The starting design is an 84-residue minibinder with three helices, set against the FAD assembly factor SdhE from Haemophilus ducreyi. Nothing here is measured: structures and binding effects alike are computational predictions.

Target sequence: MAELNRFKIEWQCRRGMRELDKMIMPFYQQYFEQLSEAEQRTFVTMLSYTDPELFRWVMHQSPAPTVAISALIERIRASIEA

Starting design: SRVAELRRAFRREVRFLVRVFVDPEPNMTEREYERVRRRIRFRARLALRHAARELGIGPREMERLFEEWFDELLRELVREWRAH

This is the structural model for those sequences.
Amino acid sequence: MAELNRFKIEWQCRRGMRELDKMIMPFYQQYFEQLSEAEQRTFVTMLSYTDPELFRWVMHQSPAPTVAISALIERIRASIEA
Amino acid sequence: SRVAELRRAFRREVRFLVRVFVDPEPNMTEREYERVRRRIRFRARLALRHAARELGIGPREMERLFEEWFDELLRELVREWRAH
């Protein structure tokens, strides 16, 4: 089982796209440690995708590639809508 | 009712878009704001079309509701966001 490197994950949360940076890094800072290990690994997998892919999923322009990633997208959206 | 449900979903979507695209600090020029408003409007309309389809509301009625609701909701939600 691969270890989760918080430094690497935090680095990957910096997307350079302003809209994504308003969503991804704050979600990581507020919620990542509360996620289950399975959810944390899903989050790390999600970060491996490109900015255009992430953006389309967050904006509901195309479906996320897995049910697990889709669930995280909805949690990220909910954190913004609150 | 289907229309009330649609409006609630639409309000949530516009709120999300405002928080993503509009700076809560009021330092945008009018020109910058209009560019952001056009981006929000385009995406909000796509979202309403999708939600309307899921609720069985036809495209002409969806367009009428969009024009009825969007500007009022946008102004309300931008004001709410900037009040924080």

Helix 1 of the binder supplies most of the interface. Its F16 lies against target M23, V58, M59, R77, I80 and E81, while V20 and F21 extend the nonpolar contact across target E19, M23, F55 and M59. R19 hydrogen-bonds to the backbone of target I80 and A82. Salt bridges join E13 to target R77, the loop residue D23 to target R18, and R39 of helix 2 to target E19. All mutations are in the binder, and each variant is made from the best design so far, called the template.

The R43→L, H50→L variant is built from the starting design and is predicted to be the slightly stronger binder. On helix 2, R43 lies against target F55 and M59 and hydrogen-bonds to target Q61, whereas leucine simply rests on target M59 and Q61. A nonpolar side chain may suit the methionine, though position 50 could contribute despite making no steady contact. Both mutations enter the template.

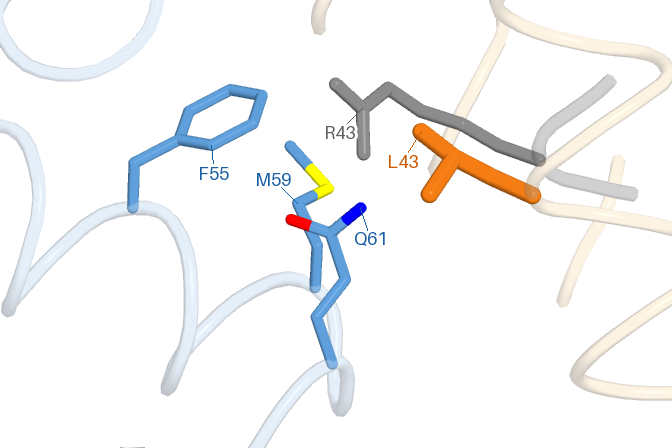
R43→L beside target F55, M59 and Q61, with the old side chain gray, the new one orange and target residues blue. Only one of the repeated predictions is pictured each time, with dashes for its possible hydrogen bonds; the discussion ignores those that don't recur across predictions.

With F16→Q and V20→Y, binding is expected to be severely compromised. In the template, these helix 1 residues cover a largely nonpolar patch that includes target M23, M59 and I80, but the variant cannot be placed reliably. Glutamine may be too polar for the patch, or tyrosine too large for the valine's space.

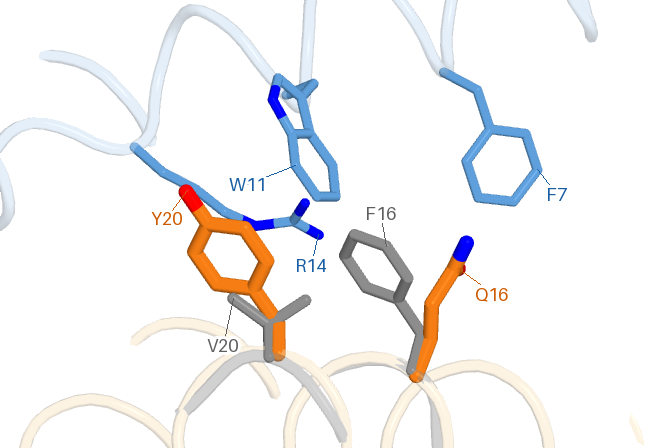
F16→Q and V20→Y, with the old binder laid onto the new pose and target F7, W11 and R14 drawn.

Relative to the template, D23→Y with F42→M probably disfavors the modelled complex. Y23 still touches target R18 but cannot form the aspartate's salt bridge, and a new backbone hydrogen bond from V20 to that arginine may not make up the loss. On helix 2, M42 gives up a glancing contact with target Q61.

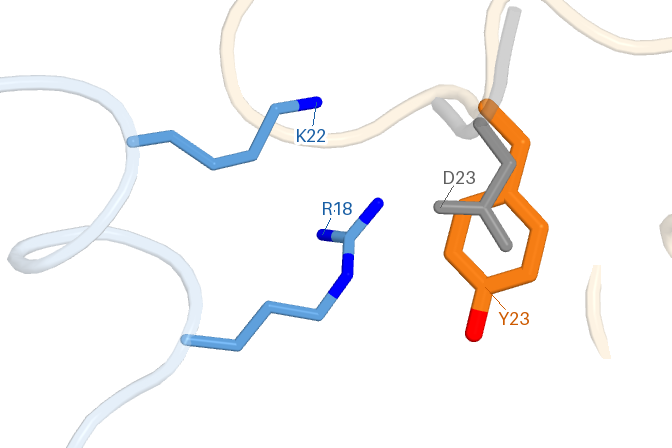
D23→Y with target R18 and K22.

In predicted binding, the E61→R, L77→F variant is essentially unchanged. Both sites are on helix 3 and have no lasting contact with the target before or after. L43 slips off target M59 at no evident cost, and the template stays.

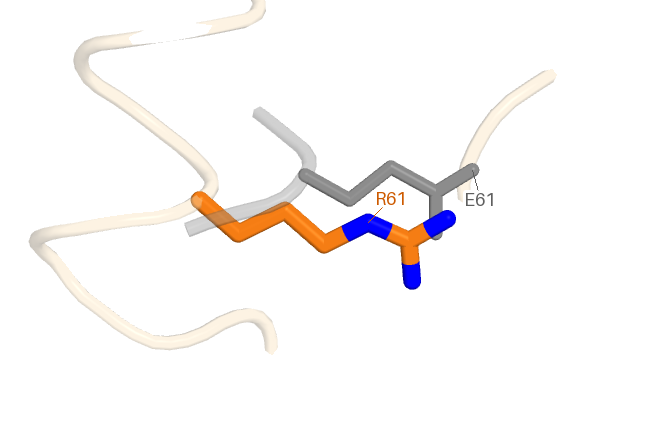
E61→R, with no target residue close enough to draw.

Upon E13→D and F21→Y, the complex is predicted to form far less readily. D13 keeps the salt bridge to target R77 and adds a hydrogen bond to target H60. Y21 gains a hydrogen bond to target E19 but leaves target F55 and M59. Losing this nonpolar packing to accommodate a hydroxyl is a plausible cause, although the mutations are not separated and neighboring contacts also shift.

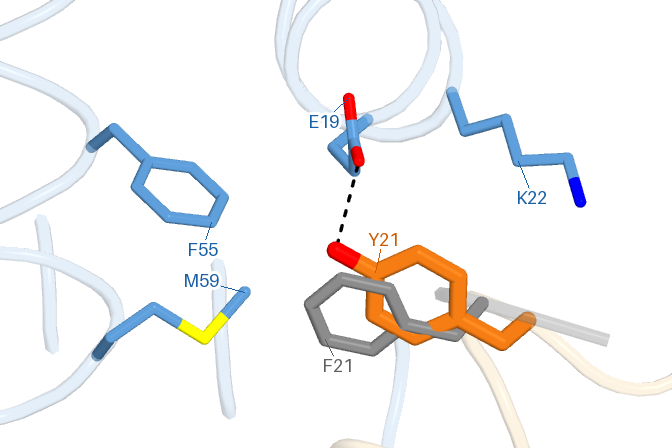
F21→Y with target E19, K22, F55 and M59.

The D23→E, L46→D variant is computed to bind neither more strongly nor more weakly than the template, and is not kept. The longer E23 pairs with target K22 as well as target R18, suggesting that either acid suits this loop position. On helix 2, D46 loses the leucine's faint contact with target H60.

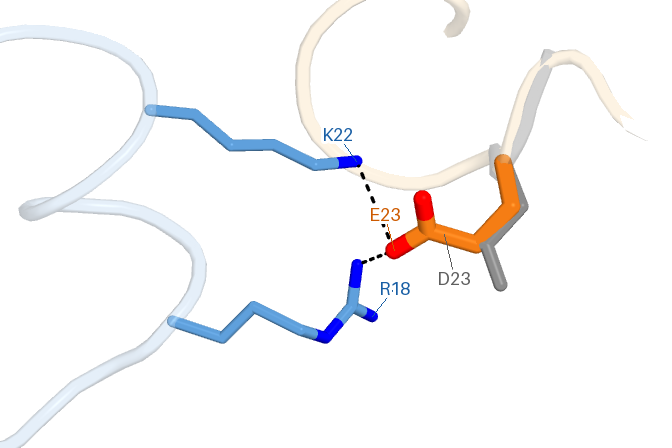
D23→E with target R18 and K22.

If E54→A and E68→R are made, binding is expected to stay about the same. These positions, on helices 2 and 3, do not engage the target in either form. A salt bridge appears between R12 and target E81 without a clear benefit, so the template stands.

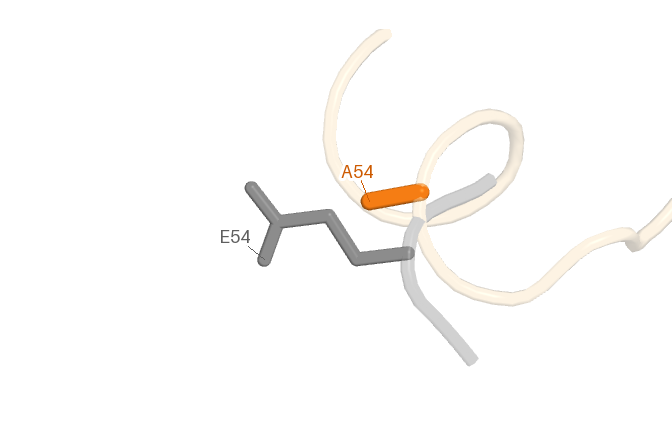
E54→A, with no target residue in range.

Relative to this template, E13→W seems to strongly disfavor complex formation in the prediction. The glutamate forms a salt bridge with target R77, while the tryptophan variant has no dependable pose. Trading a charge for a bulky ring may unsettle this interface, but there are no reliable new contacts to show how.

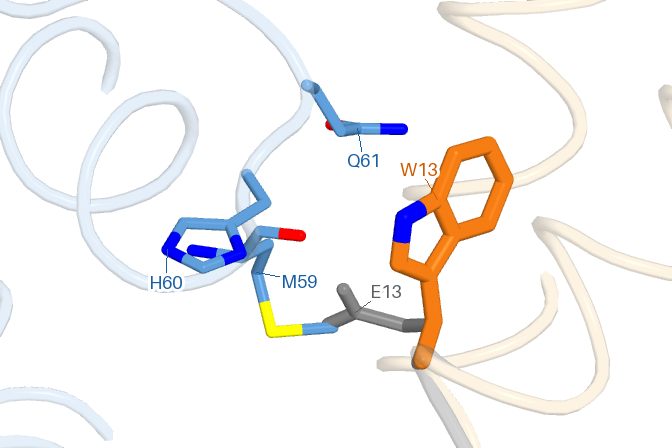
E13→W, with the old binder laid onto the new pose and target M59, H60 and Q61 drawn.

In modelled binding, the F42→P, L46→H variant is improved. Where L46 only brushes target H60, histidine hydrogen-bonds to that residue's backbone. P42 loses the phenylalanine's marginal contact with target Q61, but proline could alter how helix 2 sits. Elsewhere, L17 now reaches target M59, and V22 makes a backbone hydrogen bond to target K22. Either mutation may be responsible, and both join the template.

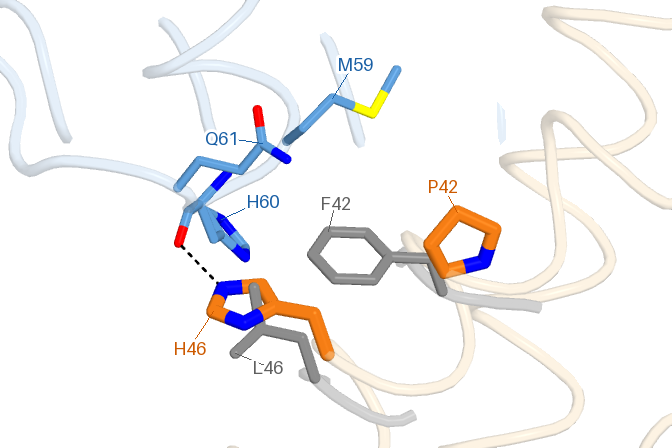
L46→H and F42→P with target M59, H60 and Q61.

Upon M62→A and H84→Q, the complex is predicted to form about as readily. Neither position 62 in helix 3 nor position 84 at the chain's end holds the target. H46 gains contact with target Q61, while F16 leaves target V58 and R19 and V22 lose their backbone bonds to target K22. The pair is not carried forward.

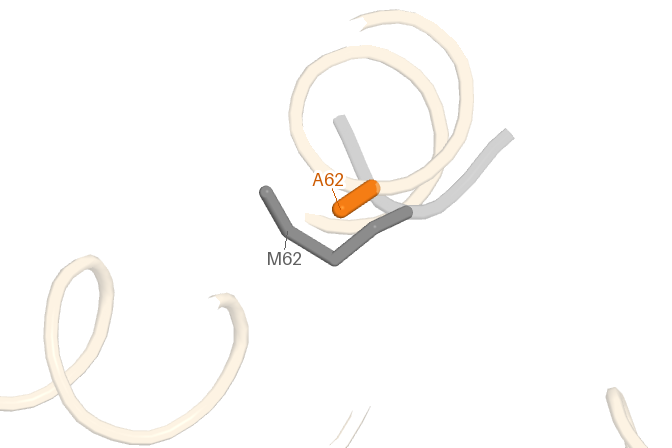
M62→A, with no target residue near enough to show.

The E25→D variant is predicted to be neither a stronger nor a weaker binder than the template. Shortening this loop side chain preserves its charge, and neither acid has a steady partner on the target. The template keeps E25.

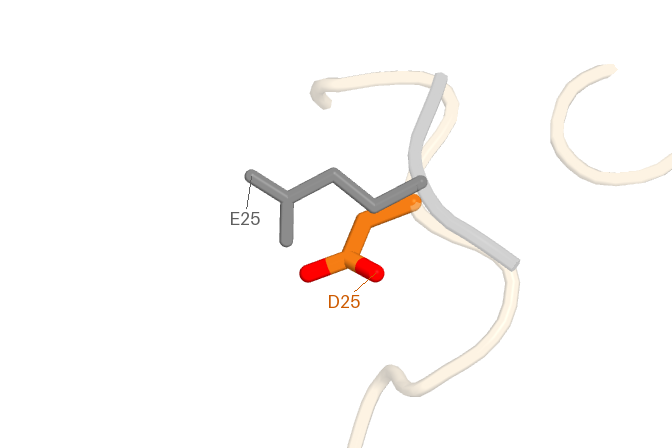
E25→D, with no target residue close enough to draw.

If E25→D is combined with A51→M, binding is expected to be largely untouched. Even the longer methionine on helix 2 finds no lasting target contact. F16 loses touch with target V58, apparently harmlessly, and neither mutation is kept.

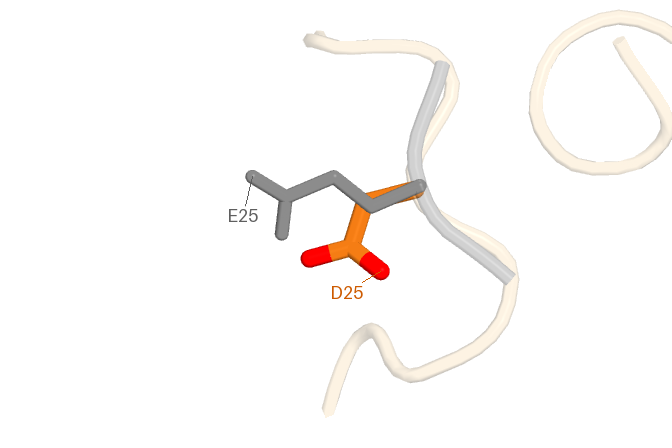
E25→D, with no target residue in range.

Relative to the template, E25→D with M62→A appears to disfavor the computed complex. Neither site contacts the target, and each mutation is tolerated in an earlier variant. L43 loses its packing against target M59, but that also happens without penalty in the E61→R, L77→F variant, so the contacts do not explain the decline.

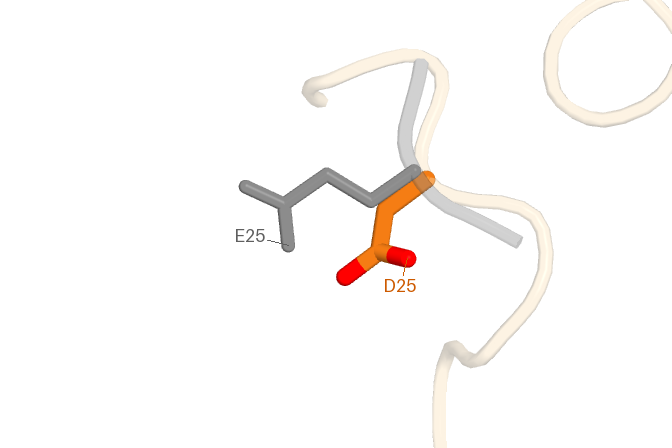
E25→D, with no target residue near enough to show.

For predicted binding, the E25→D, H84→Q variant is about unchanged. Both loop positions remain free of the target. L43 picks up target F55 and H46 picks up target Q61, yet these added contacts bring no clear gain, and the template stays.

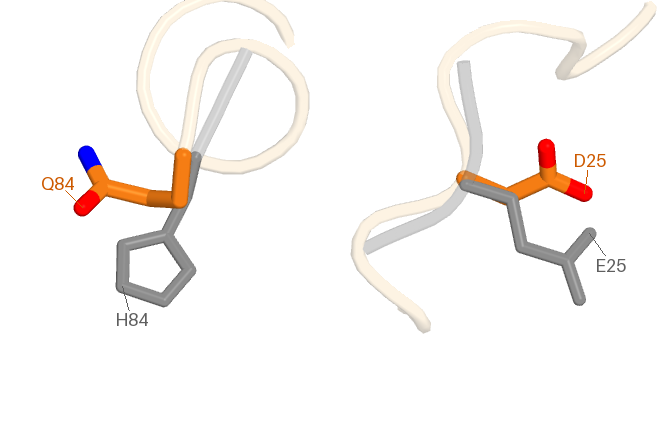
E25→D and H84→Q, with no target residue in range.

Upon F16→H, the modelled complex forms less readily. Phenylalanine spans target M23, V58, M59, R77, I80 and E81. Histidine hydrogen-bonds to target R77 and the backbone of target V58, but packs only against the arginine. This mutation isolates position 16 and suggests that polar bonds cannot replace broad hydrophobic coverage here, which also fits the earlier variant containing F16→Q.

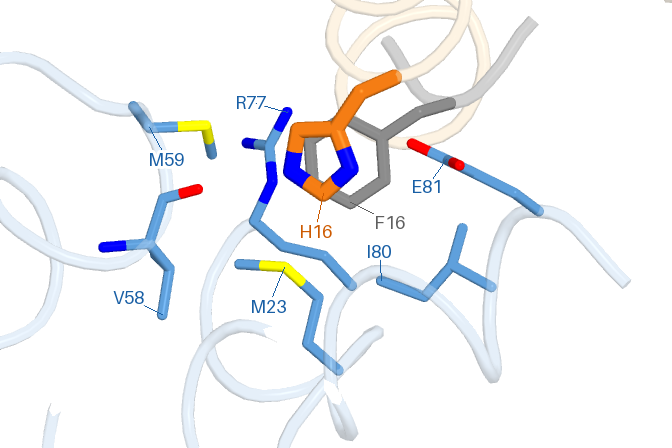
F16→H with target M23, V58, M59, R77, I80 and E81.

The R15→N, R19→D variant is predicted to be a far weaker binder than the template. On helix 1, R15 hydrogen-bonds to the backbone of target E81, and R19 to that of target I80 and A82. The shorter replacements lose these bonds, although D19 still touches target I80. Long, positive donors probably suit this acidic end of the target, where aspartate may be repelled, but each mutation's share is unknown.

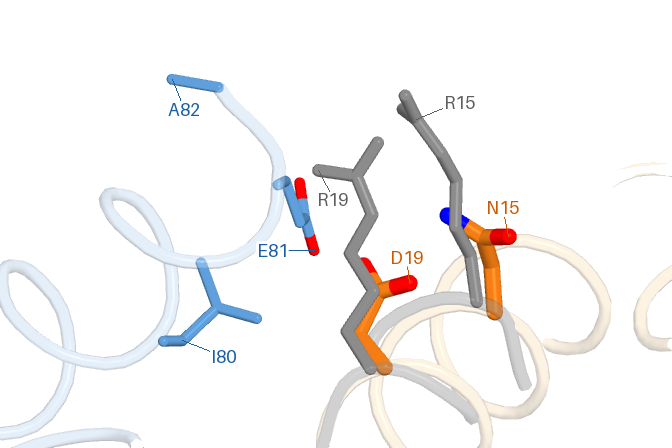
R19→D and R15→N with target I80, E81 and A82.

If A51→M and H84→Q are made together, binding is expected to be slightly compromised. Neither position has a steady target contact before or after. H46 gains contact with target Q61, as it does in neutral variants, leaving the small decline unexplained.

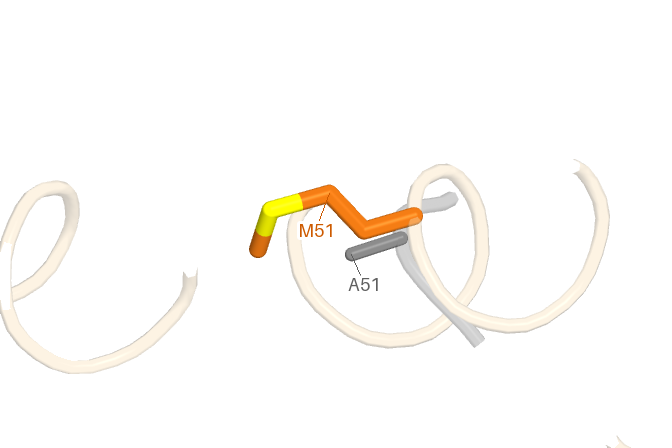
A51→M, with no target residue close enough to draw.

Relative to the template, V20→I with M28→L seems to leave predicted complex formation unaffected. V20 touches target E19, M23 and I80 and makes a backbone hydrogen bond to target K22, whereas isoleucine retains only target M23. New contacts from helix 2 to target F55 and Q61 may compensate. Loop position 28 stays out of the interface, and neither mutation is adopted.

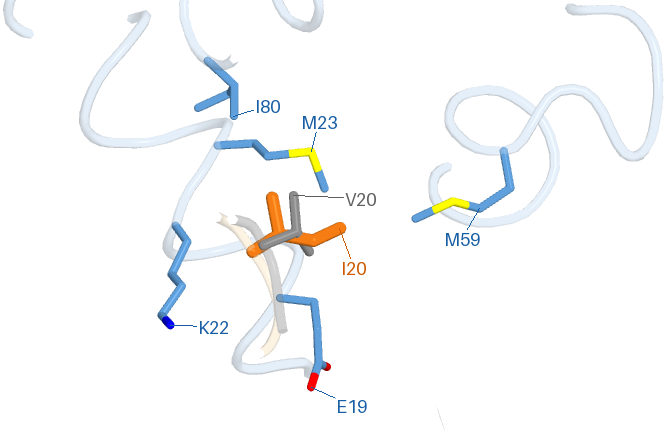
V20→I with target E19, K22, M23, M59 and I80.

In computed binding, the E13→W variant of the current template is slightly improved. Tryptophan gives up the salt bridge but lies against target M59, H60 and R77, and it removes a negative charge close to target E81. The same mutation is strongly unfavorable on the earlier template, which differs only in lacking F42→P and L46→H. Perhaps the bond from H46 to target H60 steadies a pose that can accommodate the large ring. The mutation is kept.

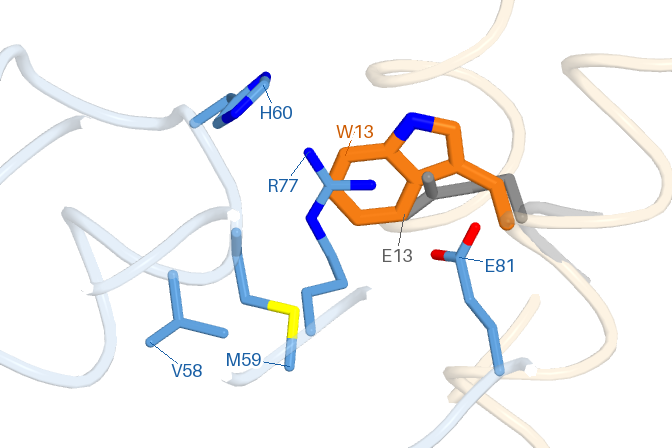
E13→W with target V58, M59, H60, R77 and E81.

This last variant is the best overall, carrying E13→W, F42→P, R43→L, L46→H and H50→L. It is predicted to bind far better than the starting design, with a confidently modelled interface.

Final design: SRVAELRRAFRRWVRFLVRVFVDPEPNMTEREYERVRRRIRPLARHALRLAARELGIGPREMERLFEEWFDELLRELVREWRAH

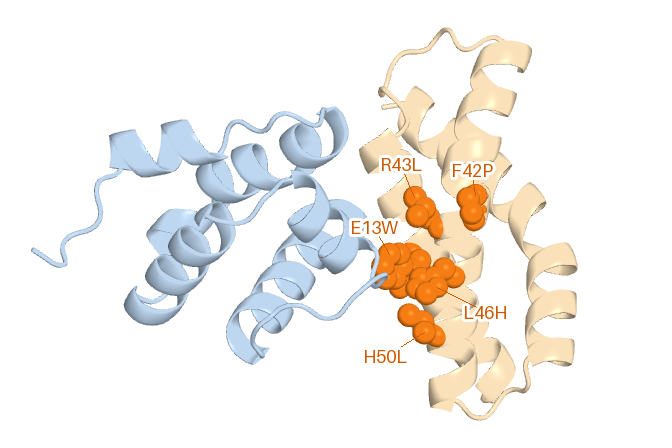
The whole final complex, with the target pale blue, the binder pale orange and side chains that differ from the start as orange spheres.

Against this target, the predictions favor a nonpolar face on helix 1 that covers target M23, F55, V58, M59 and I80. That means phenylalanine at binder positions 16 and 21, valine or isoleucine at 20, and leucine at 17. Around this core they favor complementary polar groups: arginines at 15 and 19 toward target I80 through A82, an acid at 23 for target R18 and K22, and the unvaried R39 opposite target E19.

On helix 2, the favored residues come in pairs, L43 with L50 and P42 with H46, and together they present a surface to target M59 and H60. Tryptophan at 13 helps modestly, and only on the template containing the latter pair. Mutations away from the interface bring no predicted gain by themselves and sometimes a loss. The predictions argue against putting polar groups into the phenylalanine core, removing the acid at 23, or replacing the arginines at 15 and 19 with short neutral or acidic side chains.